# Mutational analysis of a minibinder against a nuclear transport factor 2 family protein

The target is a nuclear transport factor 2 family protein from Alphaproteobacteria.

Target sequence: MNINCGIDTGLSAQDERSISAVLIAYASAIDLRDWDLFRSCFIADCQADYGDFGSWQNIADFTDYMREAHARLGPTLHRISNIKLTNAQAGANATSYVDALLSPENKQGPMHRGIGSYDDFIVRTSDGWKIARRTFTALIIGSERDQA

Starting binder sequence: SEDEGLTEGEREEKKKKALKVISEFYEFLKKKIEAAGDEEALEKLKKLIKDYREKVERGRPRAVYVLKFILQIRFQDHLEAKDYDRLREIFSKA

This is the structural model for those sequences.
Amino acid sequence: MNINCGIDTGLSAQDERSISAVLIAYASAIDLRDWDLFRSCFIADCQADYGDFGSWQNIADFTDYMREAHARLGPTLHRISNIKLTNAQAGANATSYVDALLSPENKQGPMHRGIGSYDDFIVRTSDGWKIARRTFTALIIGSERDQA
Amino acid sequence: SEDEGLTEGEREEKKKKALKVISEFYEFLKKKIEAAGDEEALEKLKKLIKDYREKVERGRPRAVYVLKFILQIRFQDHLEAKDYDRLREIFSKA
């Protein structure tokens, strides 16, 4: 109904902004170690599949994993880009890229970089849009080369 | 090189190489952790290694990329600058 911006995703412009904000809030929550904000991005019984990193069937377990994974890192920066939204029955599909720089807590360690994509199914709830299913596909996982 | 006859034998070779790398990661870190007397870290290492050996046994040899990443972070208290070079050398065999 609301397609007056020239983009026809089958979603209103407001919904597109709200869904994109959830994807970005996910990344900000991790970098701020704001686990309440992190949990708010997902429904309680979400499904998250991060390949060889693991998979989780609810937000409580997924949040515990993310908290523990980042507890032994210094500053991190997750950048979300290339957000593409499409209307879906009972929700929306979203794809996006993530480019994460992860500094080590131990200054002798290398910088790490994780690059990949998210495939998300997102649903409208009484508290706004939330991720119901997420698949992370790693494309590049590496560490900064050591110098001489 | 490109061999059009990619076989189960080639798949088994990748699995064997990955399992060897995981074993070398384990032996290397085990020595570092035992020298520090850190029994809790040793148990965490054993569980992680077991989990990733199972992933490789199930046909996911590229799981070693994720394992190397995790080892460098989780066990950083036991690693010196030169140890990251050693881990890279072990990984290059995969």

All structures are computed, and every statement about binding rests on a predicted score for the interface, not on a measurement.

## Variant 1: Ala81→Gly

Ala81→Gly leaves computed binding about level, and the starting design remains the running best. This helix 4 residue hydrogen-bonds to target Gln108 through its backbone, which probably makes the methyl group dispensable. Glycine keeps that bond and adds one to target Arg145, without evident benefit.

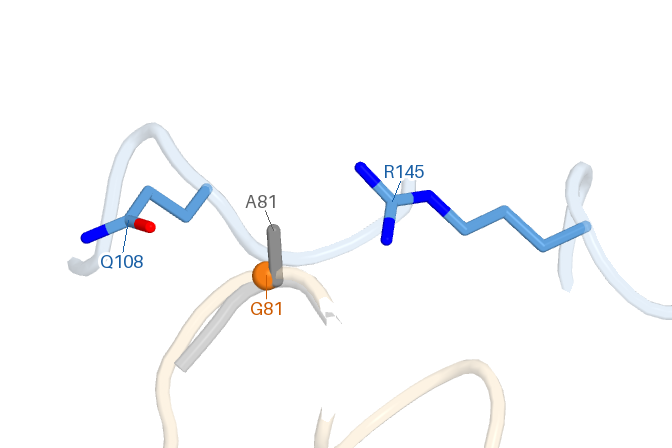
Ala81→Gly beside target Gln108 and Arg145, with the old side chain in gray, the new in orange and target residues in blue. Only one of the repeated predictions is pictured each time, with dashes for its possible hydrogen bonds; the text goes by what most predictions agree on, which may be fewer bonds.

## Variant 2: Lys55→Phe/Phe69→Ser/Gln72→Asp/Ala81→Asn

This variant is a poorer predicted binder and is discarded. In the starting design, Phe69 on helix 3 nestles among target Phe53, Leu102, His112 and Ile141, while binder Gln72 hydrogen-bonds to target Ser143. The mutated binder shifts: Phe55 lies against target Leu32 and Asp34, Asp72 pairs with target Arg17, Ser69 grazes target Ala21, and Asn81 has no stable partner. Losing the aromatic anchor may cause the move, although no mutation is tested alone.

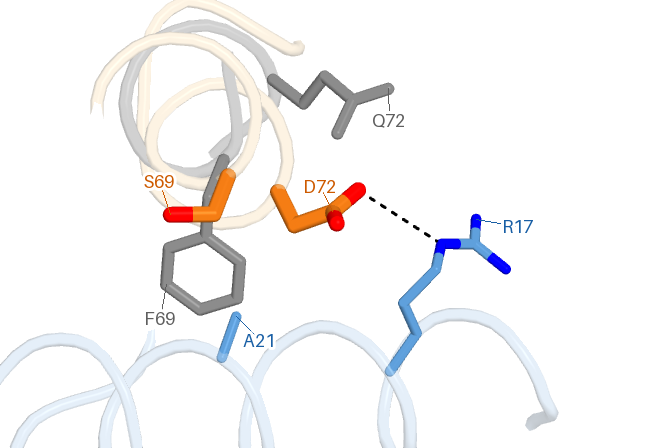
Gln72→Asp/Phe69→Ser with target Arg17 and Ala21, the old binder superposed on the new pose.

## Variant 3: Ala63→Tyr/Phe69→Trp/Gln72→Ser/Ile73→Ser

Computed binding goes down sharply, and these helix 3 mutations are dropped. The variant cannot be placed reliably, so only the old contacts offer clues. Larger side chains may crowd target Asp52 and the pocket around target Phe53, while the serines may be too short to replace Gln72 at target Ser143 and Ile73 at target Leu73 and His112.

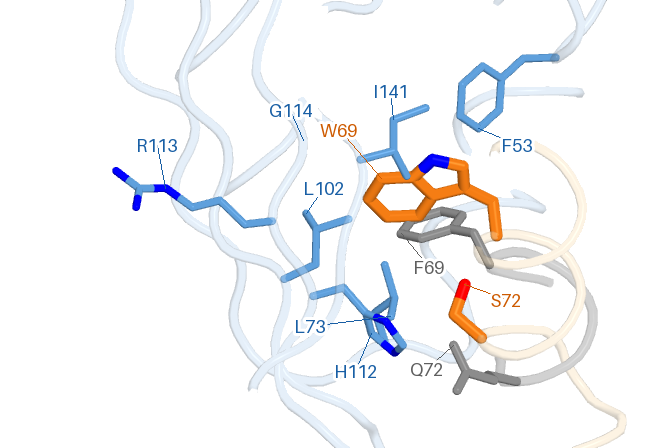
Phe69→Trp/Gln72→Ser superposed on the earlier pose, with target residues including Phe53, Leu102, His112 and Ile141.

## Variant 4: Lys55→Tyr

Lys55→Tyr is inferior by the score and is not kept. The helix 2 lysine rests against target Asp52, whereas tyrosine only brushes it. A flexible, positive side chain probably suits this acidic residue better, and a new contact between binder Val66 and target Ile141 does not compensate.

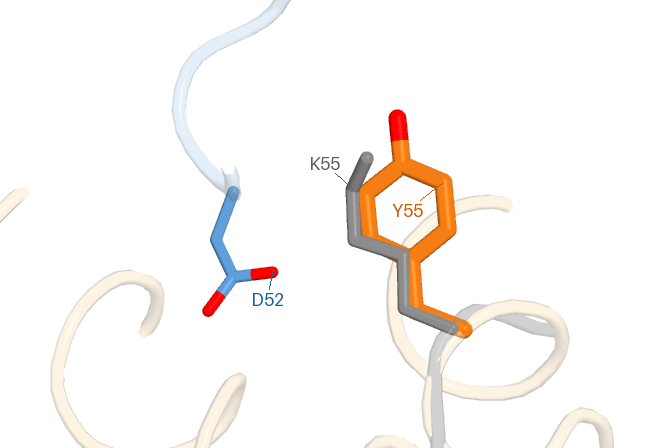
Lys55→Tyr beside target Asp52.

## Variant 5: Arg74→Gln

With Arg74→Gln, computed binding goes up, and the variant becomes the running best. The helix 3 arginine makes only glancing contact with target Arg72; glutamine lightly touches target Glu68, Ala69 and Arg72. Elsewhere, binder Phe69 extends its packing to target Arg113 and Gly142, while binder Gln72 leaves target His112 and the backbone bonds of binder Leu79 and Ala81 disappear. Relief of charge repulsion or better seating of Phe69 may contribute, but the contacts do not settle the cause.

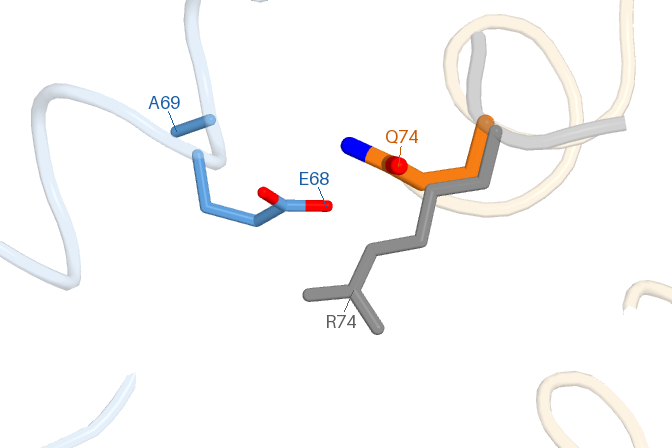
Arg74→Gln beside target Glu68 and Ala69.

## Variant 6: Lys44→Arg/Arg60→Lys/Val66→Glu/Gln76→Asn

The combination is a far poorer predicted binder and is set aside, with no dependable model of its complex. Val66→Glu is a plausible culprit, since it introduces a negative charge where valine touched target Asp52 and the hydrophobic Phe53 and Ile141. Shorter side chains could also disturb the salt bridge from binder Arg60 to target Asp52 and the bonds from binder Gln76 to the target backbone. Binder Lys44 has no persistent contact in the running best.

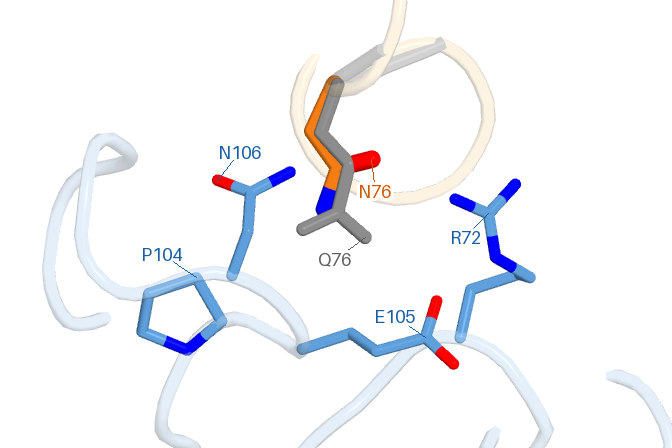
Gln76→Asn superposed on the earlier pose, with target Arg72, Pro104, Glu105 and Asn106.

## Variant 7: Phe69→Trp/Ile73→Thr/Gln74→Asn/Gln76→His

By the score, this variant is far inferior, so the running best stands. Trp69 retains the partners of phenylalanine and adds target Gly114, but the smaller, more polar Thr73 loses target Leu73. Asn74 stays peripheral, and His76 keeps the bond to the backbone of target Arg72 while losing that to Glu105. New contacts also form with target Asp146, so additional contacts need not mean a better fit. Weaker hydrophobic packing at position 73 or an oversized ring at 69 may be responsible.

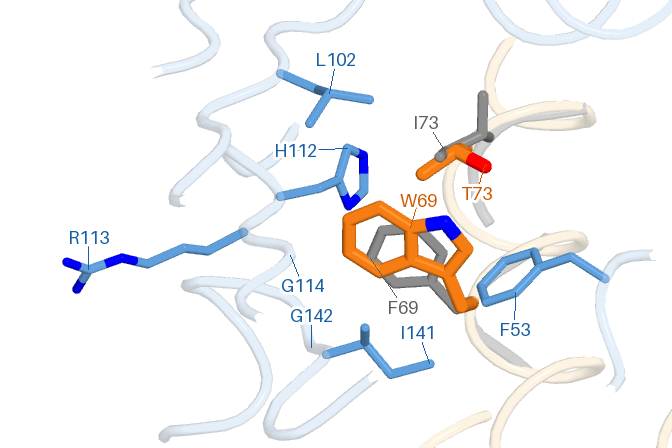
Phe69→Trp/Ile73→Thr with target residues including Phe53, Leu102, His112, Gly114 and Ile141.

## Variant 8: Lys46→Glu/Gln76→Ser/Glu80→Lys/Tyr84→Phe

These mutations yield a better predicted binder, and all are carried forward. Ser76 gives up the glutamine's bonds to the backbone of target Arg72 and Glu105, and bonds to target Asn106 through its own backbone. On helix 4, Phe84 keeps the tyrosine's packing against target Gly109 and Pro110 and adds Gln108. Binder Leu79 and Ala81 regain their backbone bonds to target Asn106 and Gln108, while Lys80 skims the target and Glu46 has no lasting contact. A smaller residue at 76 and a ring without a hydroxyl may let the binder settle against this target loop, though neither effect is isolated.

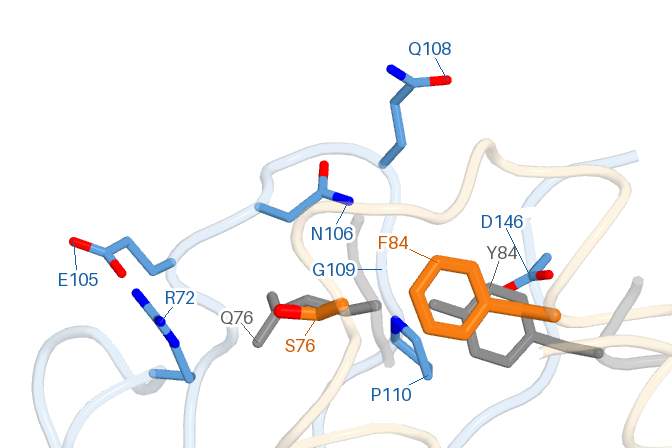
Tyr84→Phe/Gln76→Ser with target residues including Asn106, Gln108, Gly109 and Pro110.

## Variant 9: Lys20→Ala/Lys47→Ala/Tyr65→Phe/Gln74→Arg

Computed binding is essentially unchanged, and the running best is retained. Binder positions 20 and 47 make no stable contact before or after, and either ring at 65 only grazes target Ile141. Arg74 lightly touches more of the target than glutamine does. Its return without a net penalty cautions against explaining variant 5 by charge repulsion alone.

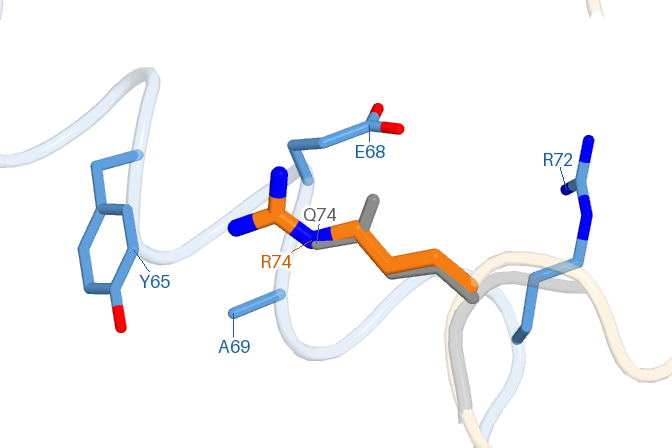
Gln74→Arg beside target Tyr65, Glu68, Ala69 and Arg72.

## Variant 10: Phe69→Thr/Ile73→Val/Asp77→Glu/Phe84→Gln

Here computed binding goes down steeply, and the variant is rejected. No trustworthy pose emerges. The mutations remove the rings that meet the hydrophobic pocket and target Pro110, trim the side chain facing target Leu73, and lengthen the acid paired with target Arg72. The combined loss of nonpolar surface is a likely explanation.

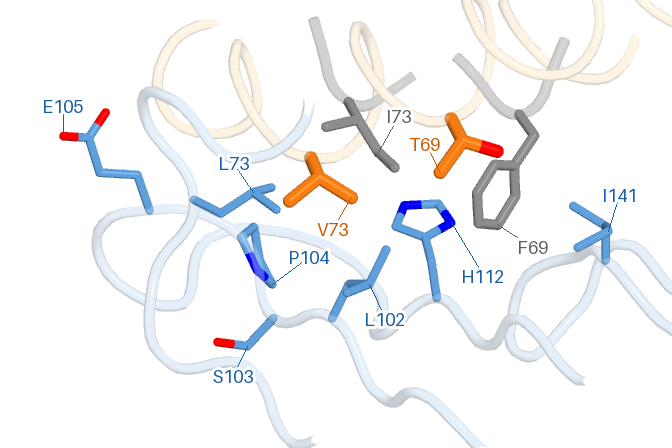
Phe69→Thr/Ile73→Val with target residues including Leu73, Leu102, His112 and Ile141.

## Variant 11: Arg60→Gln

Arg60→Gln makes a poorer predicted binder and is not adopted. The loop arginine forms a salt bridge with target Asp52, which neutral glutamine scarcely reaches; binder Arg88 also loses contact with target Arg145. Together with Lys55→Tyr, this suggests that positive charge is valuable around target Asp52.

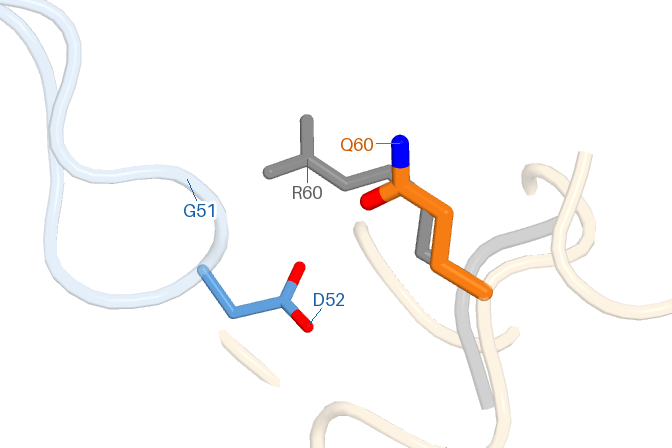
Arg60→Gln beside target Gly51 and Asp52.

## Variant 12: Gln74→Arg/Ser76→Gln/Phe84→Tyr/Arg88→Lys

The variant is inferior by the score and goes no further. Gln76 bonds to the backbone of target Arg72, Glu105 and Asn106, and binder Tyr65 engages target Ile141. However, Tyr84 loses target Gln108, Lys88 loses target Arg145, and the backbone bonds of binder Leu79 and Ala81 vanish, while Arg74 stays marginal. This partly reverses variant 8, suggesting that fit along the target loop matters more than the glutamine's extra bonds.

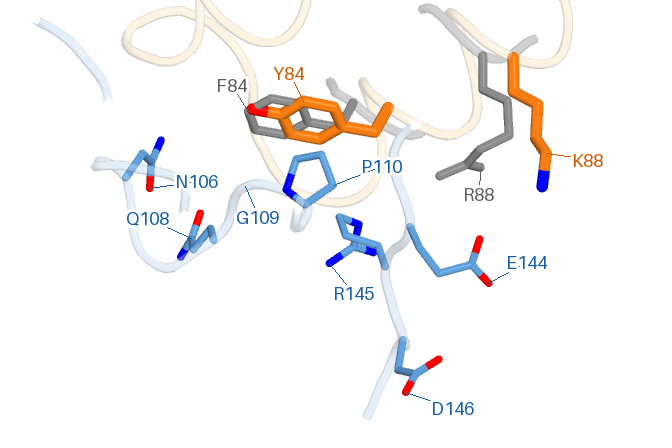
Phe84→Tyr/Arg88→Lys with target residues including Gln108, Gly109, Pro110 and Arg145.

## Variant 13: Lys68→His

Lys68→His is superior by the score and becomes part of the running best. Neither residue at this helix 3 position contacts the target consistently, and binder Arg88 loses its packing against target Arg145. The contacts do not explain the gain.

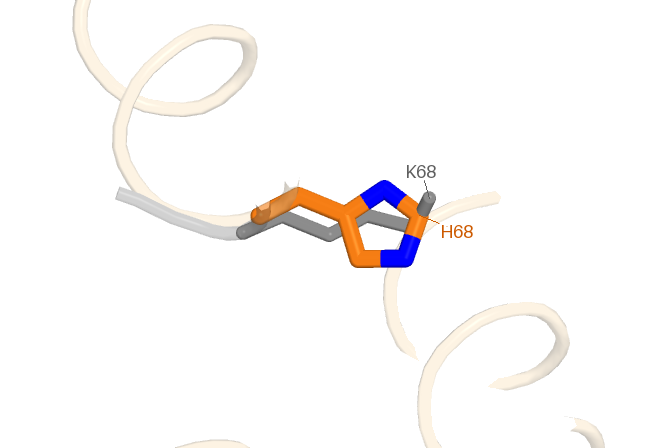
Lys68→His, with no target residue near enough to be drawn.

## Variant 14: Asp3→Leu

Asp3→Leu is comparable to the running best by the score and is not carried forward. This loop position near the binder's amino terminus has no stable target partner with either side chain, which probably accounts for its tolerance.

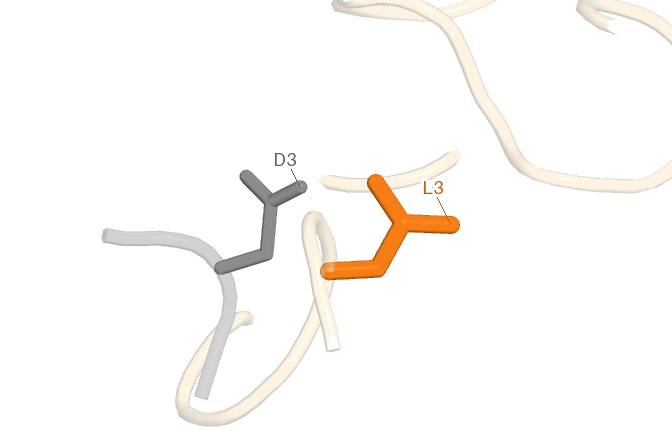
Asp3→Leu, with no target residue within drawing range.

## Variant 15: Lys44→Leu/Arg60→Tyr/Leu79→Phe/Phe84→Tyr

The result is a far poorer predicted binder, and the running best holds. In that design, Lys44 on helix 2 forms a salt bridge with target Glu68, despite lying near target Arg72, and Arg60 pairs with target Asp52. Leu44 and Tyr60 hardly touch these acids. Phe79 preserves the backbone bond to target Asn106, and Tyr84 keeps its loop packing while adding a bond to that asparagine, so the lost salt bridges seem the likeliest cause.

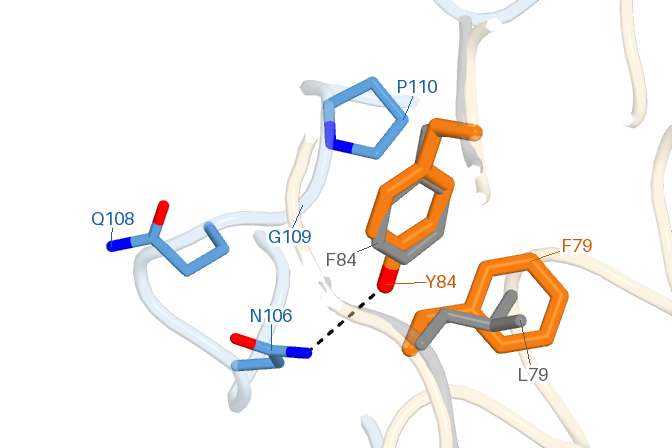
Phe84→Tyr/Leu79→Phe beside target Asn106, Gln108, Gly109 and Pro110.

## Variant 16: Gln74→Leu/Ala81→Gly/Phe84→Tyr/Arg88→Gly

Computed binding goes down, and the mutations are discarded. Leu74 remains peripheral, and position 88 remains without a partner. Gly81 and Tyr84 both reach target Arg145, and Tyr84 bonds to target Asn106, but its ring leaves target Gln108 and binder Gln72 loses its bond to target Ser143. These losses may contribute, as may the flexibility that two glycines bring to helix 4.

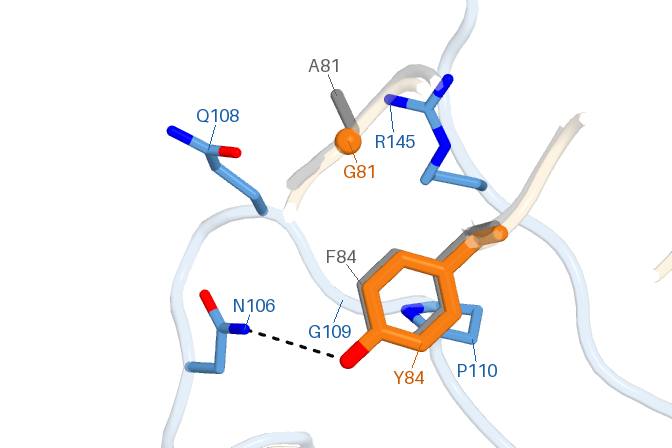
Phe84→Tyr/Ala81→Gly beside target Asn106, Gln108, Gly109, Pro110 and Arg145.

## The final design: Lys46→Glu/Lys68→His/Arg74→Gln/Gln76→Ser/Glu80→Lys/Tyr84→Phe

Variant 13, which inherits the mutations of variants 5 and 8, is the best overall and a far better predicted binder than the starting design.

Final binder sequence: SEDEGLTEGEREEKKKKALKVISEFYEFLKKKIEAAGDEEALEKLEKLIKDYREKVERGRPRAVYVLHFILQIQFSDHLKAKDFDRLREIFSKA

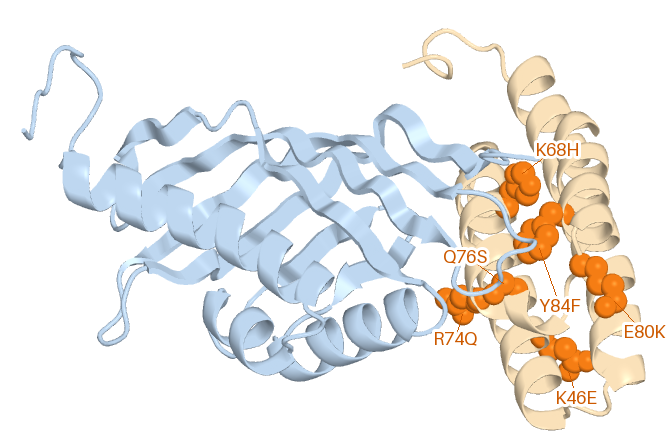
The final complex, with the target in pale blue, the binder in pale orange and side chains that differ from the start as orange spheres.

## What the predictions favor

The predictions favor a hydrophobic face on binder helix 3, where Val66, Phe69, Ile70 and Ile73 cover target Phe53, Leu73, Leu102, His112 and Ile141. Every variant that replaces Val66, Phe69 or Ile73 has lower computed binding, although each also carries other mutations. Small or polar replacements here, and tryptophan at 69, appear best avoided.

Around this core, complementary charges are preferred. Single mutations support keeping binder Lys55 and Arg60 positive beside target Asp52. The final model also pairs binder Lys44, Asp77 and Asp85 with target Glu68, Arg72 and Arg145, respectively, and hydrogen-bonds binder Gln72 to target Ser143.

Along the target loop from Asn106 to Pro110, the favored arrangement combines backbone bonds from binder Ser76, Leu79 and Ala81 with the ring of Phe84. Variants restoring Tyr84 are all inferior by the score, though none isolates it. Finally, binder Gln74 and His68 each raise computed binding when introduced alone, despite little or no direct contact, so the predictions also reward attention to the margins of the interface.